# Fitting a nanobody to a charged helical surface

A surface rich in charged and polar side chains poses a chemical problem. Its groups are already well solvated, so a binder must repay the water it displaces with well-placed hydrogen bonds, salt bridges and nonpolar packing. The target here, a DUF29 domain-containing protein from the Terrabacteria group, presents such a surface, mostly on helices. All structures and outcomes below are computed predictions, not measurements.

Target sequence: MSQWKDLAMTSHYQTAIAIKNELASNHIESAQSGIEELIEALSRADKRALKSQITRLIMHIIKWKTQPEKRTPSWVYSIESARMEIQDLLADEPSLKSYLETLPDELFAKAKKLAEAEMNVKSDIANITEVELFEMEYKL

Starting nanobody: QVQLVESGGGLVQAGGSLRLSCAASGFIFSPSPTYWYRQAPGKEREWVAAIYSRNGRTEYADSVKGRFTISRDNAKNTVYLQMNSLKPEDTAVYYCYVFDDGEYWGQGTQVTVSA

Numbering runs sequentially along each chain and follows no antibody scheme.

At the start, the binder's CDR2 faces the target's acidic Asp46, Glu85 and Asp88, while CDR3 aspartates pair with the target's Arg48 and Lys110. The binder's Tyr35, Trp47 and Tyr52 gather around the target's Tyr77. Each mutant is built on the running best and compared with it.

## R54K

Exchanging the binder's Arg54 for lysine in CDR2 is predicted to be neutral. Either side chain forms a salt bridge with the target's Asp46, suggesting that a positive charge on a long tether is sufficient. The starting design remains the running best.

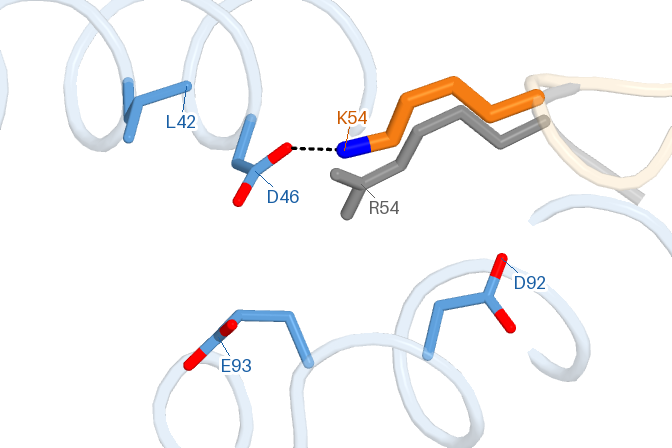
R54K near the target's Asp46, Asp92 and Glu93, with the old side chain gray, the new one orange and target residues blue. These views use one predicted model apiece and draw its polar contacts as dashes; some don't hold up in repeat predictions, and the text doesn't count them.

## P33R, R57P and Y97E

This mutant changes a position in each CDR, and predicted affinity is much lower. Beforehand, the binder's Pro33 packs against the target's Gln53 and Glu85, Arg57 lies on Met84 and pairs with Asp88, and Tyr97 grazes Arg56. The mutant has no reliable pose. Removing one proline and adding another could disturb both loops, but no single change can be blamed, and none is kept.

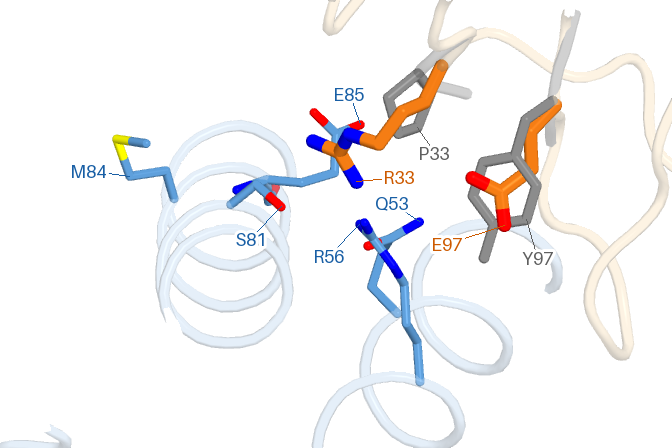
P33R and Y97E, overlaid on the earlier design's pose, with the target's Gln53, Arg56 and Glu85.

## F99Y

Adding a hydroxyl to the binder's Phe99 in CDR3 is predicted to weaken binding greatly. The phenyl ring rests against the target's Ser52, Thr55, Arg56 and Met59, whereas the tyrosine mutant cannot be placed with confidence. The niche may lack room for the hydroxyl, or bury it without a partner. Phenylalanine stays.

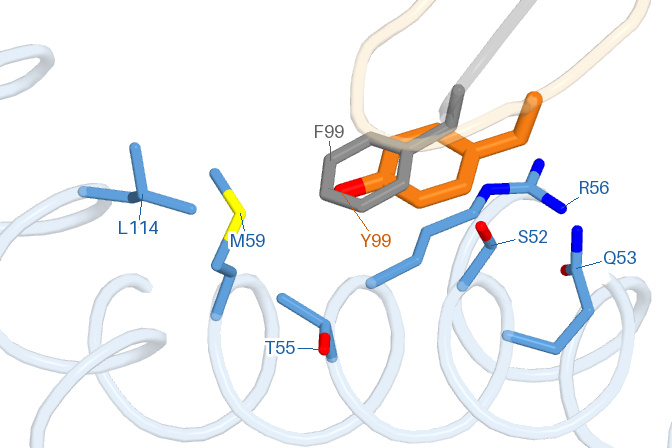
F99Y among the target's Ser52, Thr55, Arg56 and Met59.

## A50T

With threonine replacing the binder's Ala50 in CDR2, predicted affinity is higher. Alanine only brushes the target's Tyr77, but threonine hydrogen-bonds to it. The binder's Glu59 also gains a bond to Tyr77 and Tyr52 packs on the target's Met84, although CDR1 loses packing on the target's Thr10, His12 and Ala45. A small hydroxyl-bearing side chain seems well matched to the nearby phenol. This mutant becomes the running best.

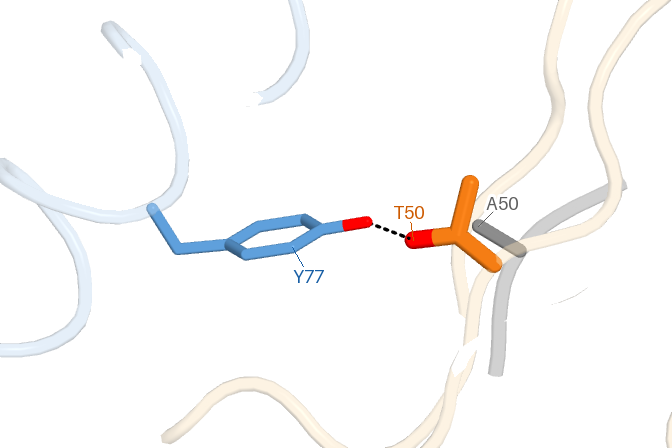
A50T beside the target's Tyr77.

## R57Y and E59N

The predicted effect of these two CDR2 changes is strongly negative. They remove the binder's Arg57, which contacts the target's Met84 and Asp88, and Glu59, which bonds to Tyr77. No dependable pose emerges. Tyrosine cannot form a salt bridge and asparagine has less reach than glutamate, so either could contribute. Both are discarded.

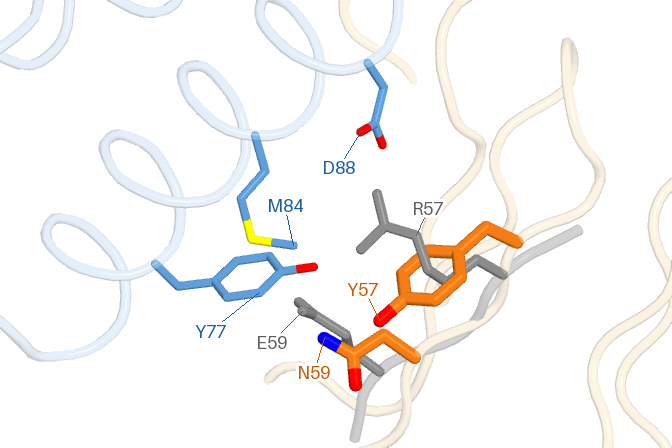
R57Y and E59N with the target's Tyr77, Met84 and Asp88.

## G102L

Leucine in place of the binder's Gly102 in CDR3 is predicted to be deleterious. It turns a glancing contact with the target's Leu114 into packing, and the binder's Asp101 gains a backbone hydrogen bond to the target's Ser52. These gains do not explain the result; perhaps the loop needs glycine's conformational freedom. Glycine is retained.

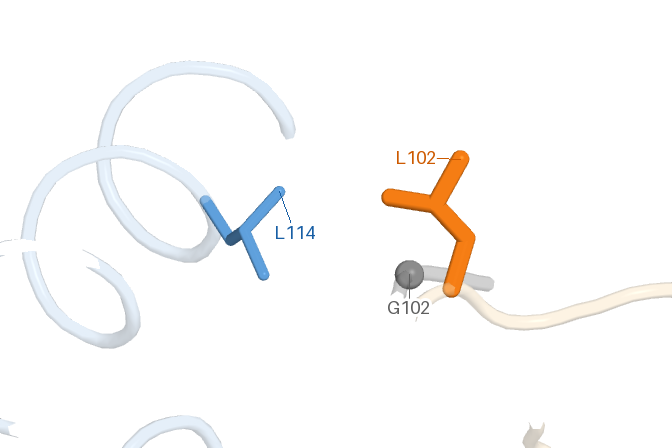
G102L next to the target's Leu114.

## I28L and S53G

Predicted affinity is essentially unchanged by I28L in CDR1 together with S53G in CDR2. The binder's Ile28 scarcely reaches the target's Thr10, whereas leucine packs on His12. Glycine gives up the serine hydroxyl but still bonds to the target's Glu85 through the backbone. Modest gains and losses may cancel, and the A50T design remains the running best.

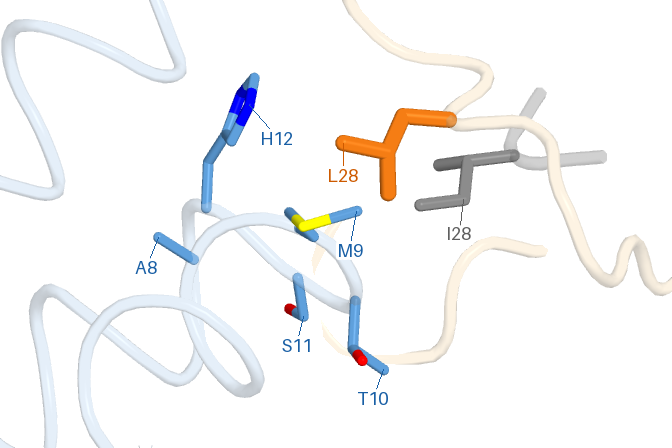
I28L near the target's Met9, Thr10 and His12.

## S32I and S53I

Isoleucines at binder positions 32 in CDR1 and 53 in CDR2 are predicted to strengthen binding. Ser32 has no lasting contact, and its replacement lightly touches the target's Arg48, Ala49 and Ser52. Ile53 forfeits serine's hydrogen bond to the target's Glu85 without finding another partner. Elsewhere, the binder's framework Trp47 gains a backbone bond to the target's Ser74, while Pro33 and Tyr52 lose packing. The contacts offer no clear explanation, and neither change can be credited alone. Both enter the running best.

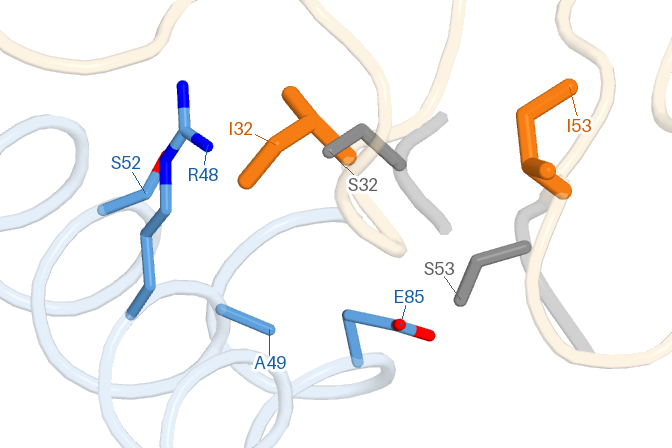
S32I and S53I with the target's Arg48, Ala49, Ser52 and Glu85.

## P31L and D100T

Combining P31L in CDR1 with D100T in CDR3 has a negative predicted effect. Leucine keeps proline's packing on the target's Ala45 and also reaches His12. Threonine makes a backbone bond to the target's Ser52 but loses aspartate's salt bridge with Arg48. The missing charge is a plausible cause, as is a looser CDR1. Neither change is kept.

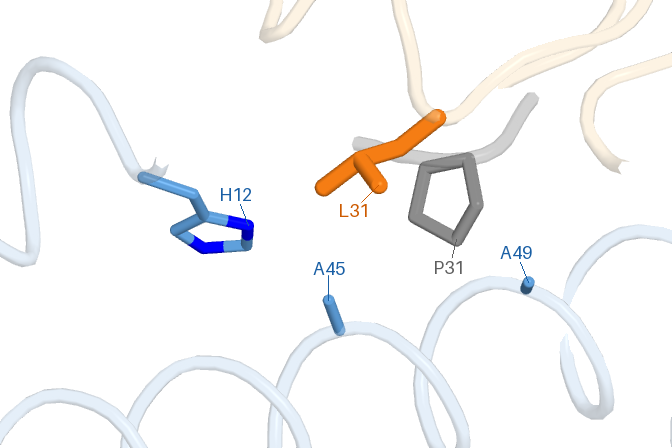
P31L near the target's His12, Ala45 and Ala49.

## F27V

Shrinking the binder's Phe27 to valine in CDR1 lowers predicted affinity. The ring only skims the target's Arg48, and valine makes no persistent contact. The binder's Trp47 also loses its bond to the target's Ser74. With so little direct contact at stake, the ring's role may be to support its own loop. It stays.

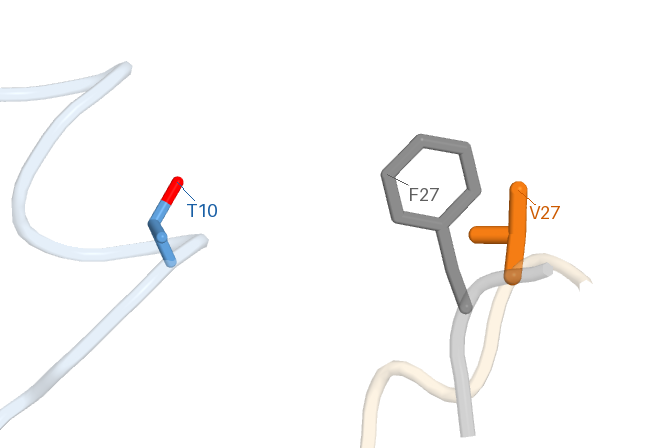
F27V with the target's Thr10.

## T50K

Lysine at binder position 50 in CDR2 is predicted to be strongly deleterious. It trades threonine's hydrogen bond to the target's Tyr77 for a salt bridge with Glu85. The binder's Glu59 loses its bond to Tyr77, and Trp47 bonds to Tyr77 instead of Ser74. The long, charged chain apparently disrupts an arrangement that the new ion pair cannot replace. Threonine remains.

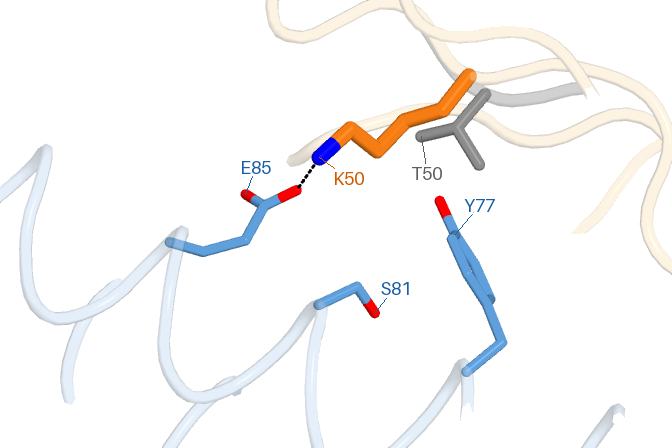
T50K among the target's Tyr77, Ser81 and Glu85.

## F27D

Replacing the binder's Phe27 with aspartate in CDR1 is predicted to weaken binding. The ring's light touch on the target's Arg48 gives way to a backbone hydrogen bond, with no salt bridge. Since valine and aspartate both fare worse despite their different chemistry, loss of the ring is the likelier common cause. The running best stands.

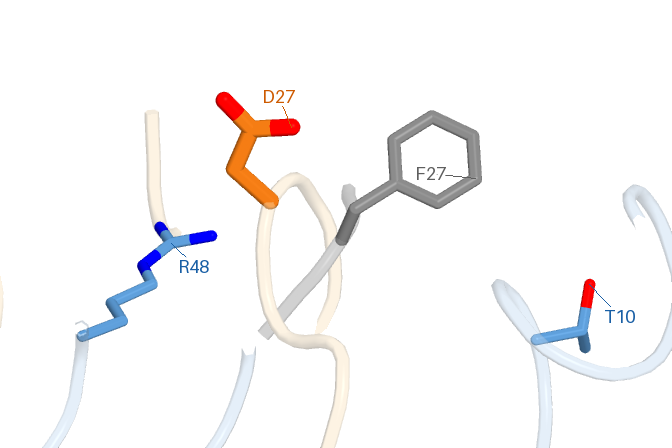
F27D near the target's Thr10 and Arg48.

## I28P, F29L and I53S

Two CDR1 changes and a return to serine in CDR2 leave predicted affinity about the same. Binder position 28 has no stable contact before or after, and Leu29 loses phenylalanine's faint touch on the target's Met9. Ser53 restores hydrogen bonding to the target's Glu85, with no net benefit in this combination. The bond from the binder's Trp47 to the target's Ser74 disappears here too, so its loss alone probably does not explain the preceding declines. These changes are not carried forward.

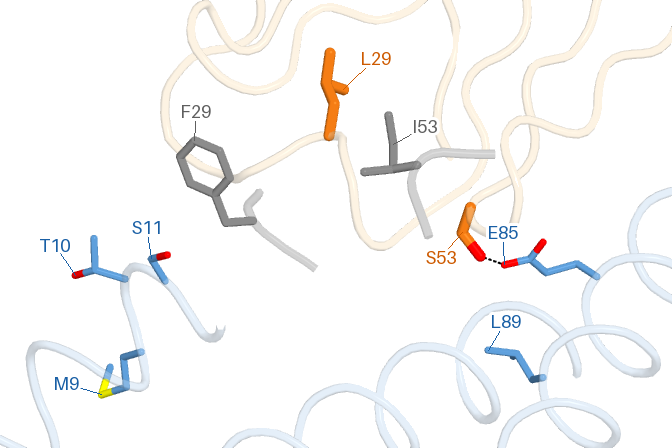
I53S and F29L with the target's Met9, Thr10 and Glu85.

## F29P, I32N and Y35R

The predicted effect of these three CDR1 changes is positive. Where the binder's Phe29 grazes the target's Met9, proline packs on Thr10 and makes a backbone bond to Arg48. Neighboring Ile28 now also bonds to Arg48 through the backbone and packs on Met9. Asn32 replaces isoleucine's light contacts with hydrogen bonds to the target's Ser52 and Gln53.

The binder's Arg35 keeps tyrosine's packing on the target's Tyr77 and adds a hydrogen bond to it. However, it gives up bonding and packing with the target's Arg56 and brings a like charge close to that residue. A better-seated CDR1 may outweigh this repulsion, though the individual contributions are unresolved. This mutant becomes the running best.

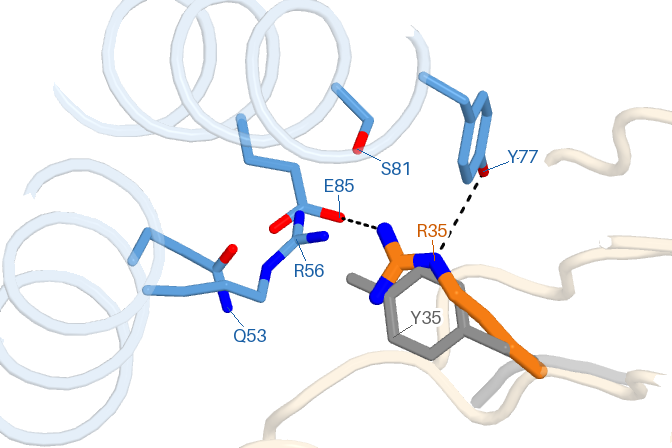
Y35R with the target's Gln53, Arg56, Tyr77 and Glu85.

## P29L, N32H and D100L

With P29L and N32H in CDR1 and D100L in CDR3, predicted affinity is far lower. The binder's Leu29 loses proline's contacts with the target's Thr10 and Arg48. His32 packs on Arg48 and Ala49 instead of bonding to Ser52 and Gln53. Leu100 keeps a backbone bond to Ser52 but loses aspartate's side-chain bond to it and the salt bridge with Arg48. Packing seems a poor substitute for this polar network, and the changes are dropped.

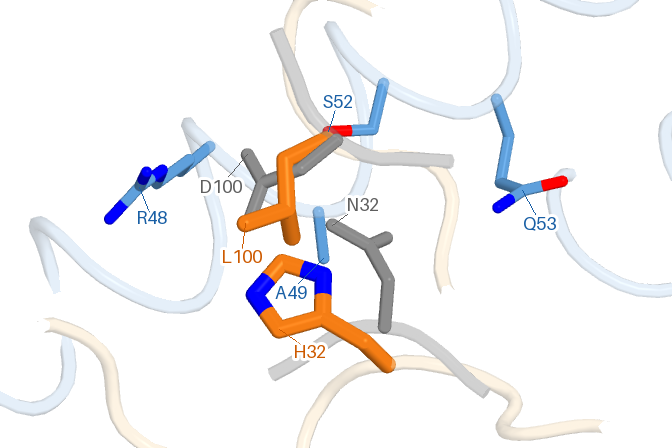
N32H and D100L with the target's Arg48, Ala49, Ser52 and Gln53.

## The resulting design

The best design overall carries F29P, S32N, Y35R, A50T and S53I relative to the start. Its predicted affinity is much higher, and its interface is modelled with confidence.

Final sequence: QVQLVESGGGLVQAGGSLRLSCAASGFIPSPNPTRWYRQAPGKEREWVATIYIRNGRTEYADSVKGRFTISRDNAKNTVYLQMNSLKPEDTAVYYCYVFDDGEYWGQGTQVTVSA

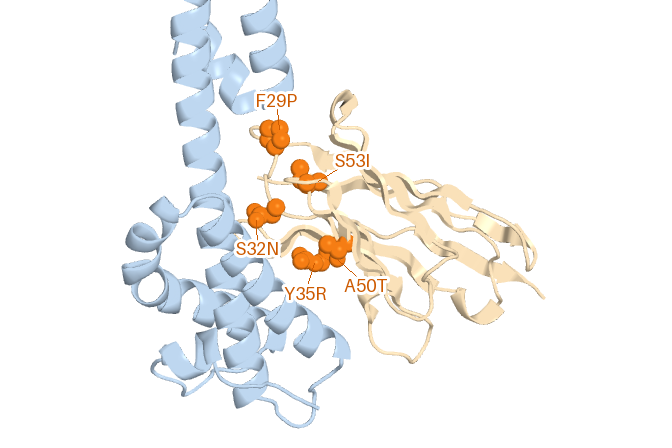
The final complex, with the target pale blue, the binder pale orange and side chains that differ from the start as orange spheres.

## What this target wants from a binder

The clearest preferences come from single changes. The predictions favor phenylalanine at binder position 99, against the target's Thr55, Arg56 and Met59, and a small hydrogen-bonding threonine at 50, facing Tyr77. They also favor keeping Phe27 and Gly102, probably for loop shape.

Charge matching is supported mainly by modelled contacts and combined changes. Binder position 54 takes arginine or lysine toward the target's Asp46, and Arg57 meets Asp88. The binder's Asp100 and Asp101 answer the target's Arg48 and Lys110, while Trp47 and Glu59 help surround Tyr77. In CDR1, Pro29, Asn32 and Arg35 are favored as a set.

The predictions argue against a hydroxyl on the ring at 99, lysine at 50, leucine at 102 and smaller residues at 27. They also discourage combinations that remove Arg57 or Asp100. On this surface, an added contact seems to help only when the surrounding polar network and loop geometry can accommodate it.